The antibody Fv described here covers a surface of the nickel-type superoxide dismutase maturation protease from Actinomycetota that is built mostly of β-strands, with loops at its edge. Aromatic and aliphatic patches lie there among several arginines.

Target: MSRFGTVRVSGQSMAPTFNDGDWLLVWYSSRMQIRVGQLVVLRRPLDSRAEAASLFIKRIAGITGAFITVHGDNKDASTDSRQWGDIPREEIIGRVIGRYHRGKVSE

Starting Fv: VH: EVQLVESGGGLVQPGRSLRLSCTASGFTLSLYFMSWVRQAPGKGLEWVADIFNNKWLNHTEYAESVKGRFTISRDDSKSIVYLQMNSLRTEDTALYYCTRDVVHILDGGVEGEYDPPVWGKGTTVTVSS VL: DIQMTQSPSSVSASVGDRVTITCRASQSVIFVLNWYQQKPGKAPKLLIYAASDRASGVPSRFSGSGSGTDFTLTISSLQPEDFASYFCQQFFLSPVTFGGGTKVEME

The predicted pose of the binder on its target:
Amino acid sequence: MSRFGTVRVSGQSMAPTFNDGDWLLVWYSSRMQIRVGQLVVLRRPLDSRAEAASLFIKRIAGITGAFITVHGDNKDASTDSRQWGDIPREEIIGRVIGRYHRGKVSE
Amino acid sequence: EVQLVESGGGLVQPGRSLRLSCTASGFTLSLYFMSWVRQAPGKGLEWVADIFNNKWLNHTEYAESVKGRFTISRDDSKSIVYLQMNSLRTEDTALYYCTRDVVHILDGGVEGEYDPPVWGKGTTVTVSS
Amino acid sequence: DIQMTQSPSSVSASVGDRVTITCRASQSVIFVLNWYQQKPGKAPKLLIYAASDRASGVPSRFSGSGSGTDFTLTISSLQPEDFASYFCQQFFLSPVTFGGGTKVEME
Repeated sequence: MSRFGTVRVSGQSMAPTFNDGDWLLVWYSSRMQIRVGQLVVLRRPLDSRAEAASLFIKRIAGITGAFITVHGDNKDASTDSRQWGDIPREEIIGRVIGRYHRGKVSE
Repeated sequence: EVQLVESGGGLVQPGRSLRLSCTASGFTLSLYFMSWVRQAPGKGLEWVADIFNNKWLNHTEYAESVKGRFTISRDDSKSIVYLQMNSLRTEDTALYYCTRDVVHILDGGVEGEYDPPVWGKGTTVTVSS
Repeated sequence: DIQMTQSPSSVSASVGDRVTITCRASQSVIFVLNWYQQKPGKAPKLLIYAASDRASGVPSRFSGSGSGTDFTLTISSLQPEDFASYFCQQFFLSPVTFGGGTKVEME
């Protein structure tokens, strides 16, 4: 059970792998095999009440049972497991297949 | 002003064919996945077909009710999406909408930031003897 | 296919009422669910995307909640312009499917 979708990147957390304004193909799946090094789409709650969420793109840096460690490729511009700690693997909703359109390159 | 305009609908007899066109303006069609959705009189919405962009080989998917009879296609150079409808049946009678899928923003987007889905005004297909 | 079961099919309500519309998916769509408003003779208008996020320009009286299989659209205080039909849509898994709709009409 799966669906392809499209997304645009905002911000610098994955630079230079993906830059602000890039368009990506993503694969959403209710079942997903994951491994270290994969680029994933996360849905994370924005507050403790879980009334809002945000979508992130990160790279899996580690897998420990039901938890994962994720990093943005641009350490200085990424909020990720270095601030969050390990996160539940259920927050992975999809994986990045690839970029099909480049945004404008920032200086 | 992002706009989708459908055309090509009409009254046809069962077993005949029609081709619908969807002309896109105000955005770069080749970046987006596109769909057709229909609504029979007094009924709910029914998805008909999807088409990916050319980077993904214009992959298509169809509702079971139209598979084998309908073909979605696109010509990005003309900014047009088509729906070829063959072997039409009375149950295909509907208002046909062309739609552009929502594009979510990852990392750094604020709530509500996205490229919204866009719907045309629809074109009516009536299949009747 | 994922069936979207929407209830009620219609509701009679007065200005100022709280209206709740539910949508149940036959299997998990995580959060990949939209709500639309449709008035007679008009194309559907996006109200809520990603289960809970209001589209730009949508009044705060509209809210969405839920995840997985059970989703709710709430109109906290019905206004005269809110008499319309409302549909849920999932696009997590192919094929994309819609709820049967809920007609909100003046009592």

All structures and outcomes are computed, with each effect judged from a modelled interface and none measured in the laboratory. Numbering is sequential along each chain. Binder residues are marked VH or VL, and unmarked residues belong to the target.

## Variant 1

VH G109S + VL F31Y changes a glycine that grazes S54 and a phenylalanine lying against R43, L55 and I93. The pair is predicted to be harmless, and the start remains the running best. The serine still grazes S54, while the tyrosine keeps only R43. New hydrogen bonds from CDR-L2 to R43 and A53 may offset the lost packing.

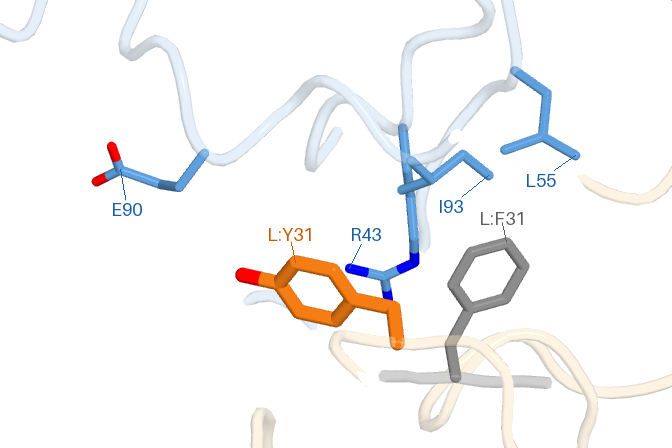
VL F31Y beside R43, L55, E90 and I93, with the old side chain gray, the new one orange and target residues blue. Only one of the repeated predictions is pictured each time, with dashes for its possible hydrogen bonds; a bond that most other predictions lack is treated as absent in the text.

## Variant 2

VH L31I + VL F31H replaces the same phenylalanine and a leucine that contacts W23, Y100 and H101. The predicted effect is negative. The variant cannot be placed reliably, so contacts offer no explanation.

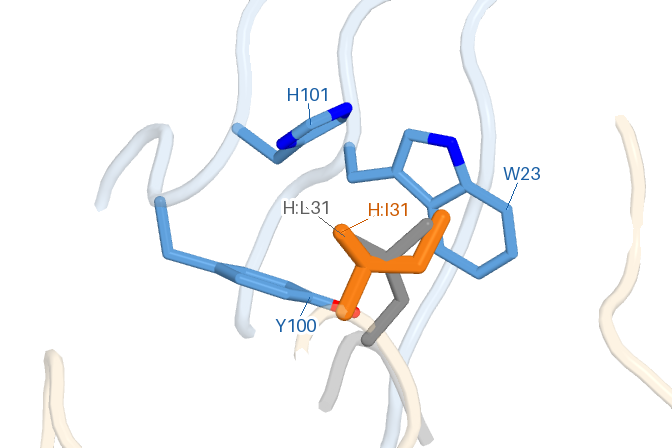
VH L31I with W23, Y100 and H101.

## Variant 3

VH I105E + VL L93Q puts polar side chains where isoleucine meets R8 and S10 and leucine meets M1 and S2. By the model, this variant is less likely to bind. Its pose is uncertain, leaving lost hydrophobic packing as only a guess.

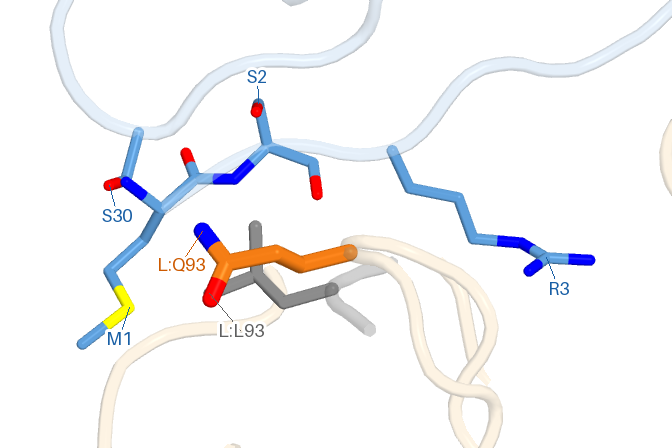
VL L93Q, overlaid on the earlier pose, with M1, S2, R3 and S30.

## Variant 4

VL S94N alters a CDR-L3 serine in faint contact with S2 and R3. The predicted effect is neutral, and the mutation is not retained. Asparagine forms a backbone hydrogen bond with S2 and rests on R3, gains perhaps cancelled as VL F31 leaves I93.

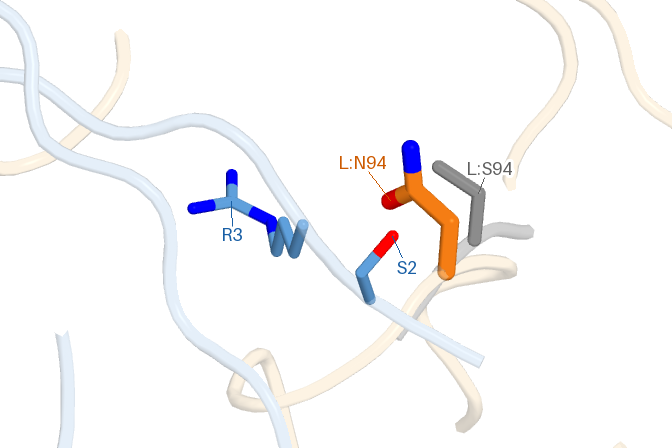
VL S94N beside S2 and R3.

## Variant 5

VL F91T + VL F92Y changes two CDR-L3 rings, the first against R3 and the second against Y28, S29 and S30. The pair is predicted to stabilize the complex and is carried forward. Threonine gives up the packing on R3 but preserves a backbone hydrogen bond to it. Tyrosine stays on Y28 and bonds to the S29 backbone, so added polarity may suit this edge.

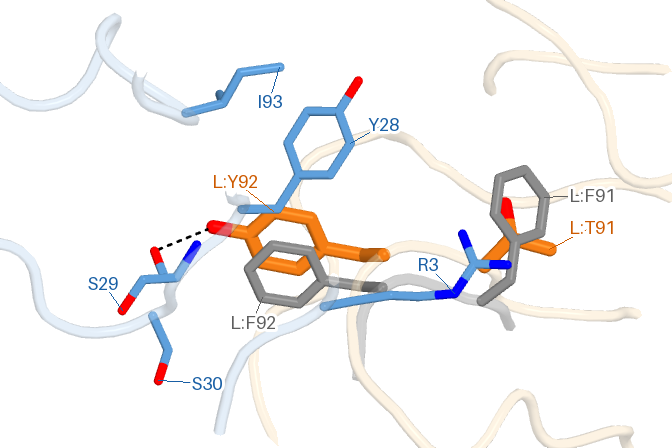
VL F91T + VL F92Y with R3, Y28, S29, S30 and I93.

## Variant 6

VL F31S + VL L93S shrinks the ring on R43, L55 and I93 and the leucine on M1, S2 and S29. Predicted binding hardly changes, and the running best stands. The serines hydrogen-bond to R43 and the S2 backbone, respectively, apparently making up for the lost hydrophobic surface.

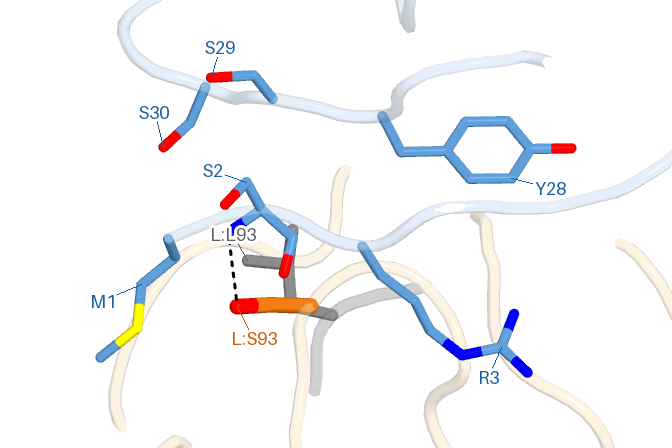
VL L93S among M1, S2, R3, Y28, S29 and S30.

## Variant 7

VH V102G + VH V110K replaces two CDR-H3 valines, neither in sustained contact with the target. The predicted effect is strongly positive, and both mutations are kept. Glycine only brushes T6, lysine finds no lasting partner, and VH N53 regains contact with Y100. These contacts hardly explain so large a gain, though glycine might let the loop adopt a more favorable shape.

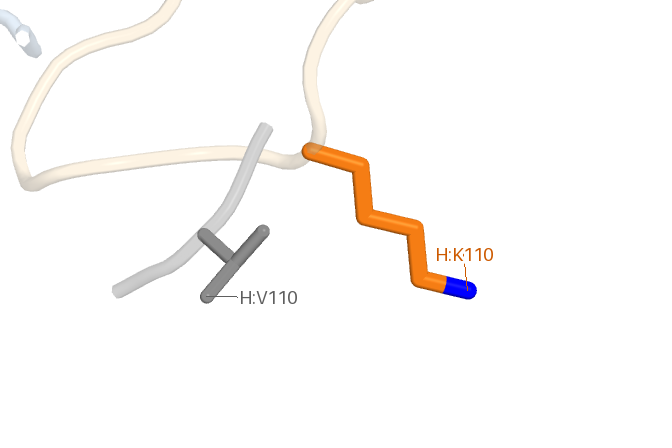
VH V110K, with the old binder overlaid on the new pose and no target residue near enough to draw.

## Variant 8

VH L31N + VH G102V changes the leucine on W23, Y100 and H101 and reverts the glycine near T6. This is predicted to destabilize the complex greatly. Asparagine retains the leucine's contacts, while valine has no steady partner. Together with variant 7, this suggests that VH G102 matters, although neither variant isolates it.

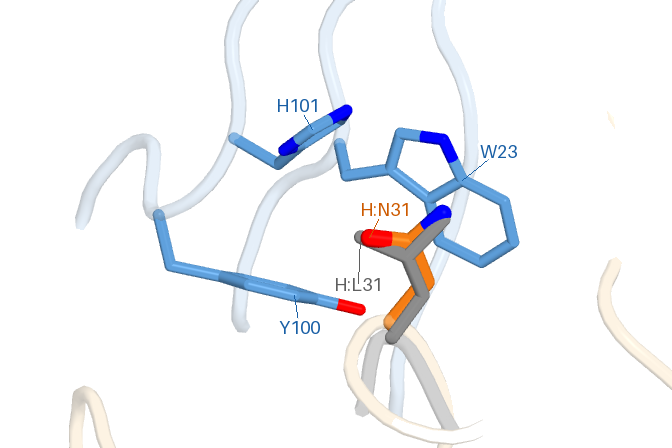
VH L31N with W23, Y100 and H101.

## Variant 9

VH G108R + VL S94N alters a glycine with no regular partner and a serine that by now bonds to S2 and touches R3. The combination is predicted to be helpful and becomes the running best. Arginine reaches S10, whereas asparagine repeats the serine's contacts. Arginine is the likelier contributor, since VL S94N alone is neutral, albeit on an earlier background.

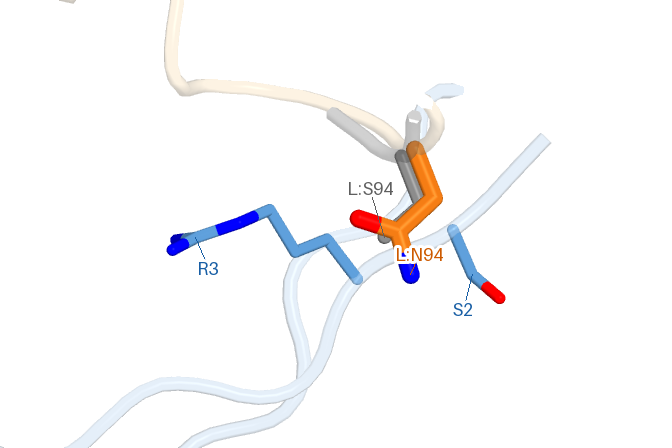
VL S94N next to S2 and R3.

## Variant 10

VH D107T + VL V96I changes an aspartate and a valine. The former hydrogen-bonds to S13, L55 and I57 and lies against F56, and the latter skims R3. The predicted effect is negative. Isoleucine settles on R3 and threonine meets S10 and S54, but of the aspartate's partners only L55 remains. VH L106 also leaves V41, suggesting that the CDR-H3 tip is less well seated.

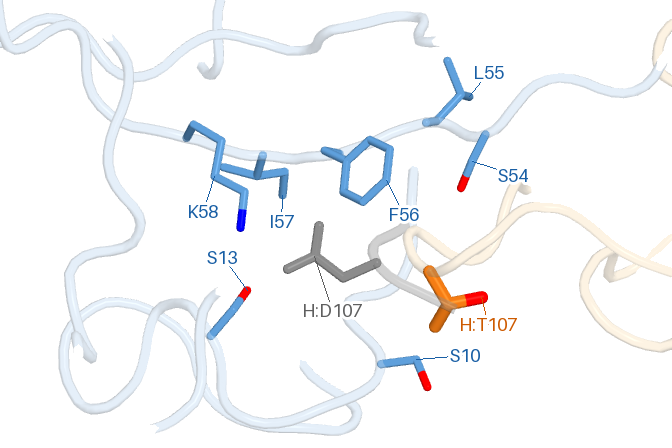
VH D107T with S10, S13 and the stretch from S54 to K58.

## Variant 11

VH F52L + VH L106W + VH R108Y alters the ring on F4, a leucine nestled among V7, V41, L55 and I57, and the arginine on S10. By the model, the result is far less likely to bind. VH L52 keeps F4, tryptophan trades V7 and V41 for V9, and tyrosine meets S13. VH D107 loses its hold on S13, L55 and F56, possibly displaced by its bulky new neighbors.

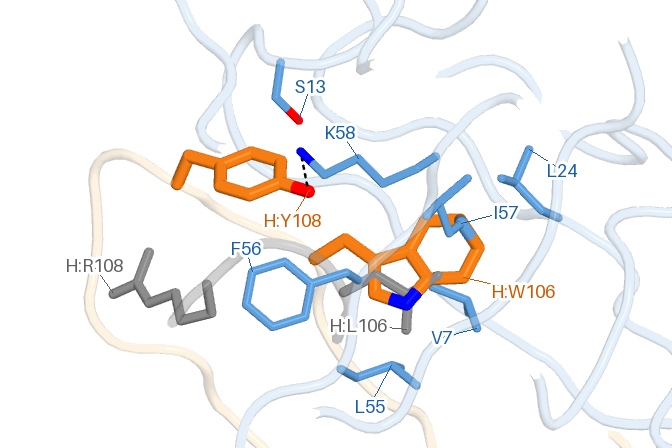
VH L106W + VH R108Y with V7, S13, L24 and L55 to K58.

## Variant 12

VH E113G + VL Q27Y + VL I30S replaces a glutamate without stable contacts, a glutamine on M1 and an isoleucine on I93. The predicted effect is positive, and all three are carried forward. Tyrosine spans M1 and S30, glycine stays clear of the target, and serine largely releases I93, whose backbone now bonds to VL Y92. The broader ring or a freer CDR-H3 could each contribute.

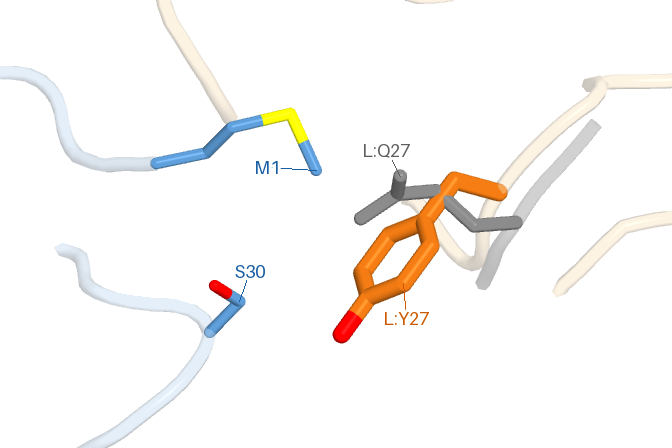
VL Q27Y with M1 and S30.

## Variant 13

VH F33P + VL F31D + VL Y92I removes three rings, which contact T6 and L25, R43, and Y28 and I93, respectively. The set is predicted to be harmful. Proline loses L25, aspartate touches R43 without forming a salt bridge, and isoleucine lacks the hydrogen bond to I93. Lost CDR-H3 contacts with V41 and I57 may add to the cost.

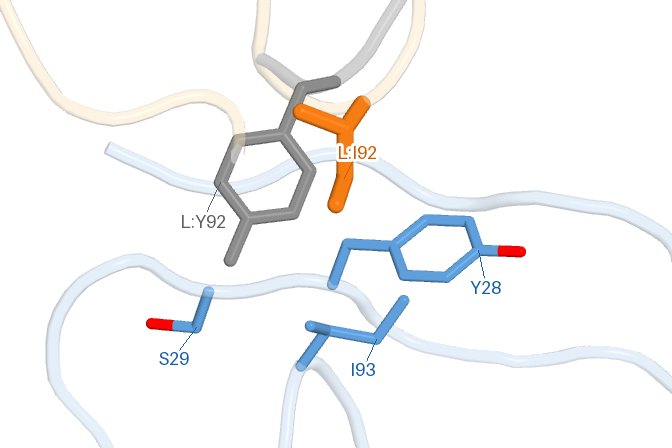
VL Y92I beside Y28, S29 and I93.

## Variant 14

VH K55E reverses the charge of a CDR-H2 residue resting on Y100. It is predicted to stabilize the complex and joins the running best. Glutamate still rests on Y100, while VH K110 now touches S48 and bonds to the backbones of D47 and R49. Negative charge may suit this arginine-rich target, but the local contacts do not explain the gain.

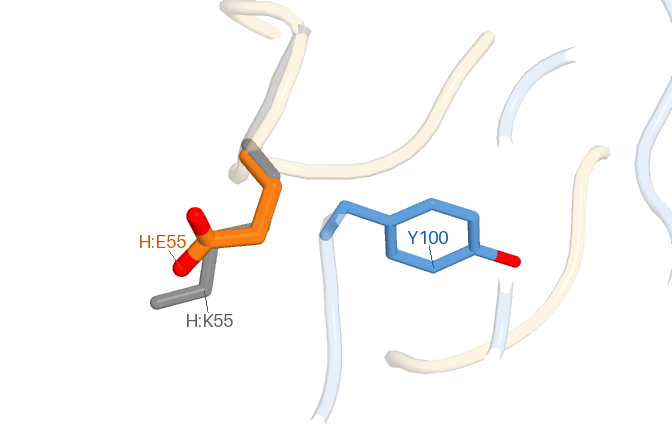
VH K55E against Y100.

## Variant 15

VH V103Q + VH I105P + VL L93S changes a valine on V7, R8 and W23, an isoleucine on R8, and a leucine on M1, S2, S29 and S30. The predicted effect is strongly negative, and no dependable pose emerges. Because variant 6 tolerates VL L93S, suspicion falls on the VH mutations. Glutamine brings polarity to a hydrophobic patch, and proline could distort the backbone pairing with the target strand.

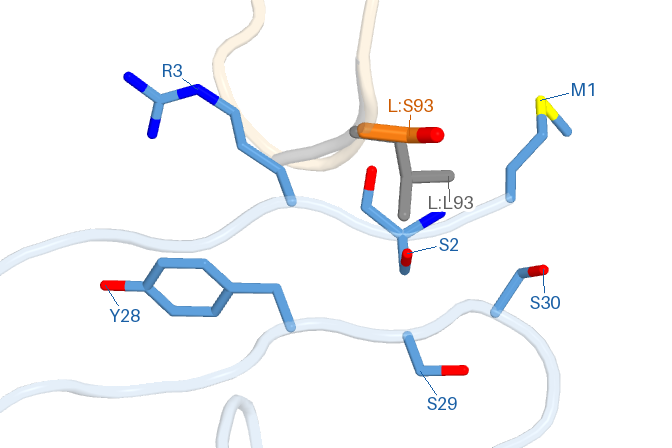
VL L93S, overlaid on the earlier pose, with M1 to R3 and Y28 to S30.

## Variant 16

VH V103L + VH L106F enlarges that same valine and the leucine among V7, V41, L55 and I57. The pair is predicted to be very harmful. Both new residues keep the old partners, adding T6 and F56, respectively. However, VH D107 loses F56 and its bond to I57, and VH K110 loses D47, so the extra bulk probably unsettles the rest of the loop.

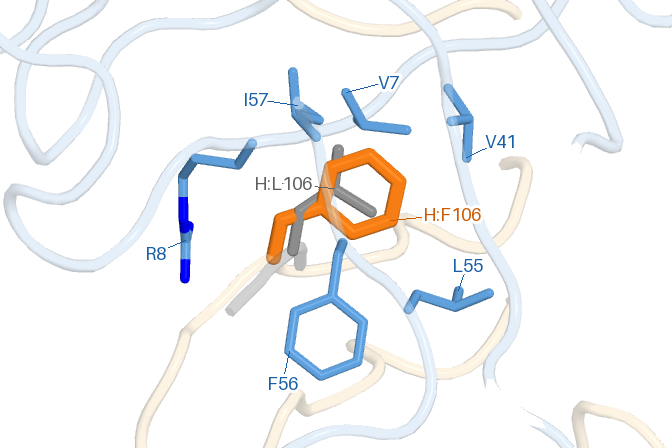
VH L106F among V7, R8, V41, L55, F56 and I57.

## The resulting design

Variant 14 is the best overall, and by the model it is far more likely to bind than the start. It carries K55E + V102G + G108R + V110K + E113G in VH and Q27Y + I30S + F91T + F92Y + S94N in VL.

Final Fv: VH: EVQLVESGGGLVQPGRSLRLSCTASGFTLSLYFMSWVRQAPGKGLEWVADIFNNEWLNHTEYAESVKGRFTISRDDSKSIVYLQMNSLRTEDTALYYCTRDGVHILDRGKEGGYDPPVWGKGTTVTVSS VL: DIQMTQSPSSVSASVGDRVTITCRASYSVSFVLNWYQQKPGKAPKLLIYAASDRASGVPSRFSGSGSGTDFTLTISSLQPEDFASYFCQQTYLNPVTFGGGTKVEME

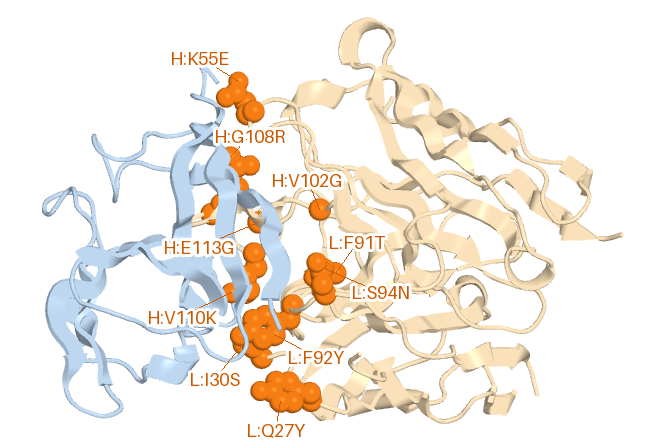
The final complex, with the target pale blue, the binder pale orange and side chains that differ from the start as orange spheres.

The predictions favor a CDR-H3 that pairs its backbone with R8 and S10 and presents modest aliphatic side chains at VH V103, VH I105 and VH L106. Beside them, VH D107 supplies hydrogen bonds to S13, L55 and I57. Glycine appears preferable at VH position 102, and VH K110 engages the target loop from D47 to S54. Acidic residues meet the arginines, with VH D101 bridging to R3, VH D115 to R8 and VL D53 to R43. Glutamate is also favored over lysine at VH position 55, the only gain traced to a single mutation.

Around this core, the favored design keeps aromatic rings, with VH F33 on T6 and L25, VH F52 on F4, VH W56 on L25 and Y100, VL Y27 on M1 and VL Y92 on Y28. VL positions 31 and 93 can accept serines that hydrogen-bond. Although the evidence comes from combined mutations, the predictions argue against enlarging VH V103 or VH L106, placing polar residues or proline at VH positions 103 and 105, replacing VH D107, restoring valine at VH position 102, or stripping several interface rings at once.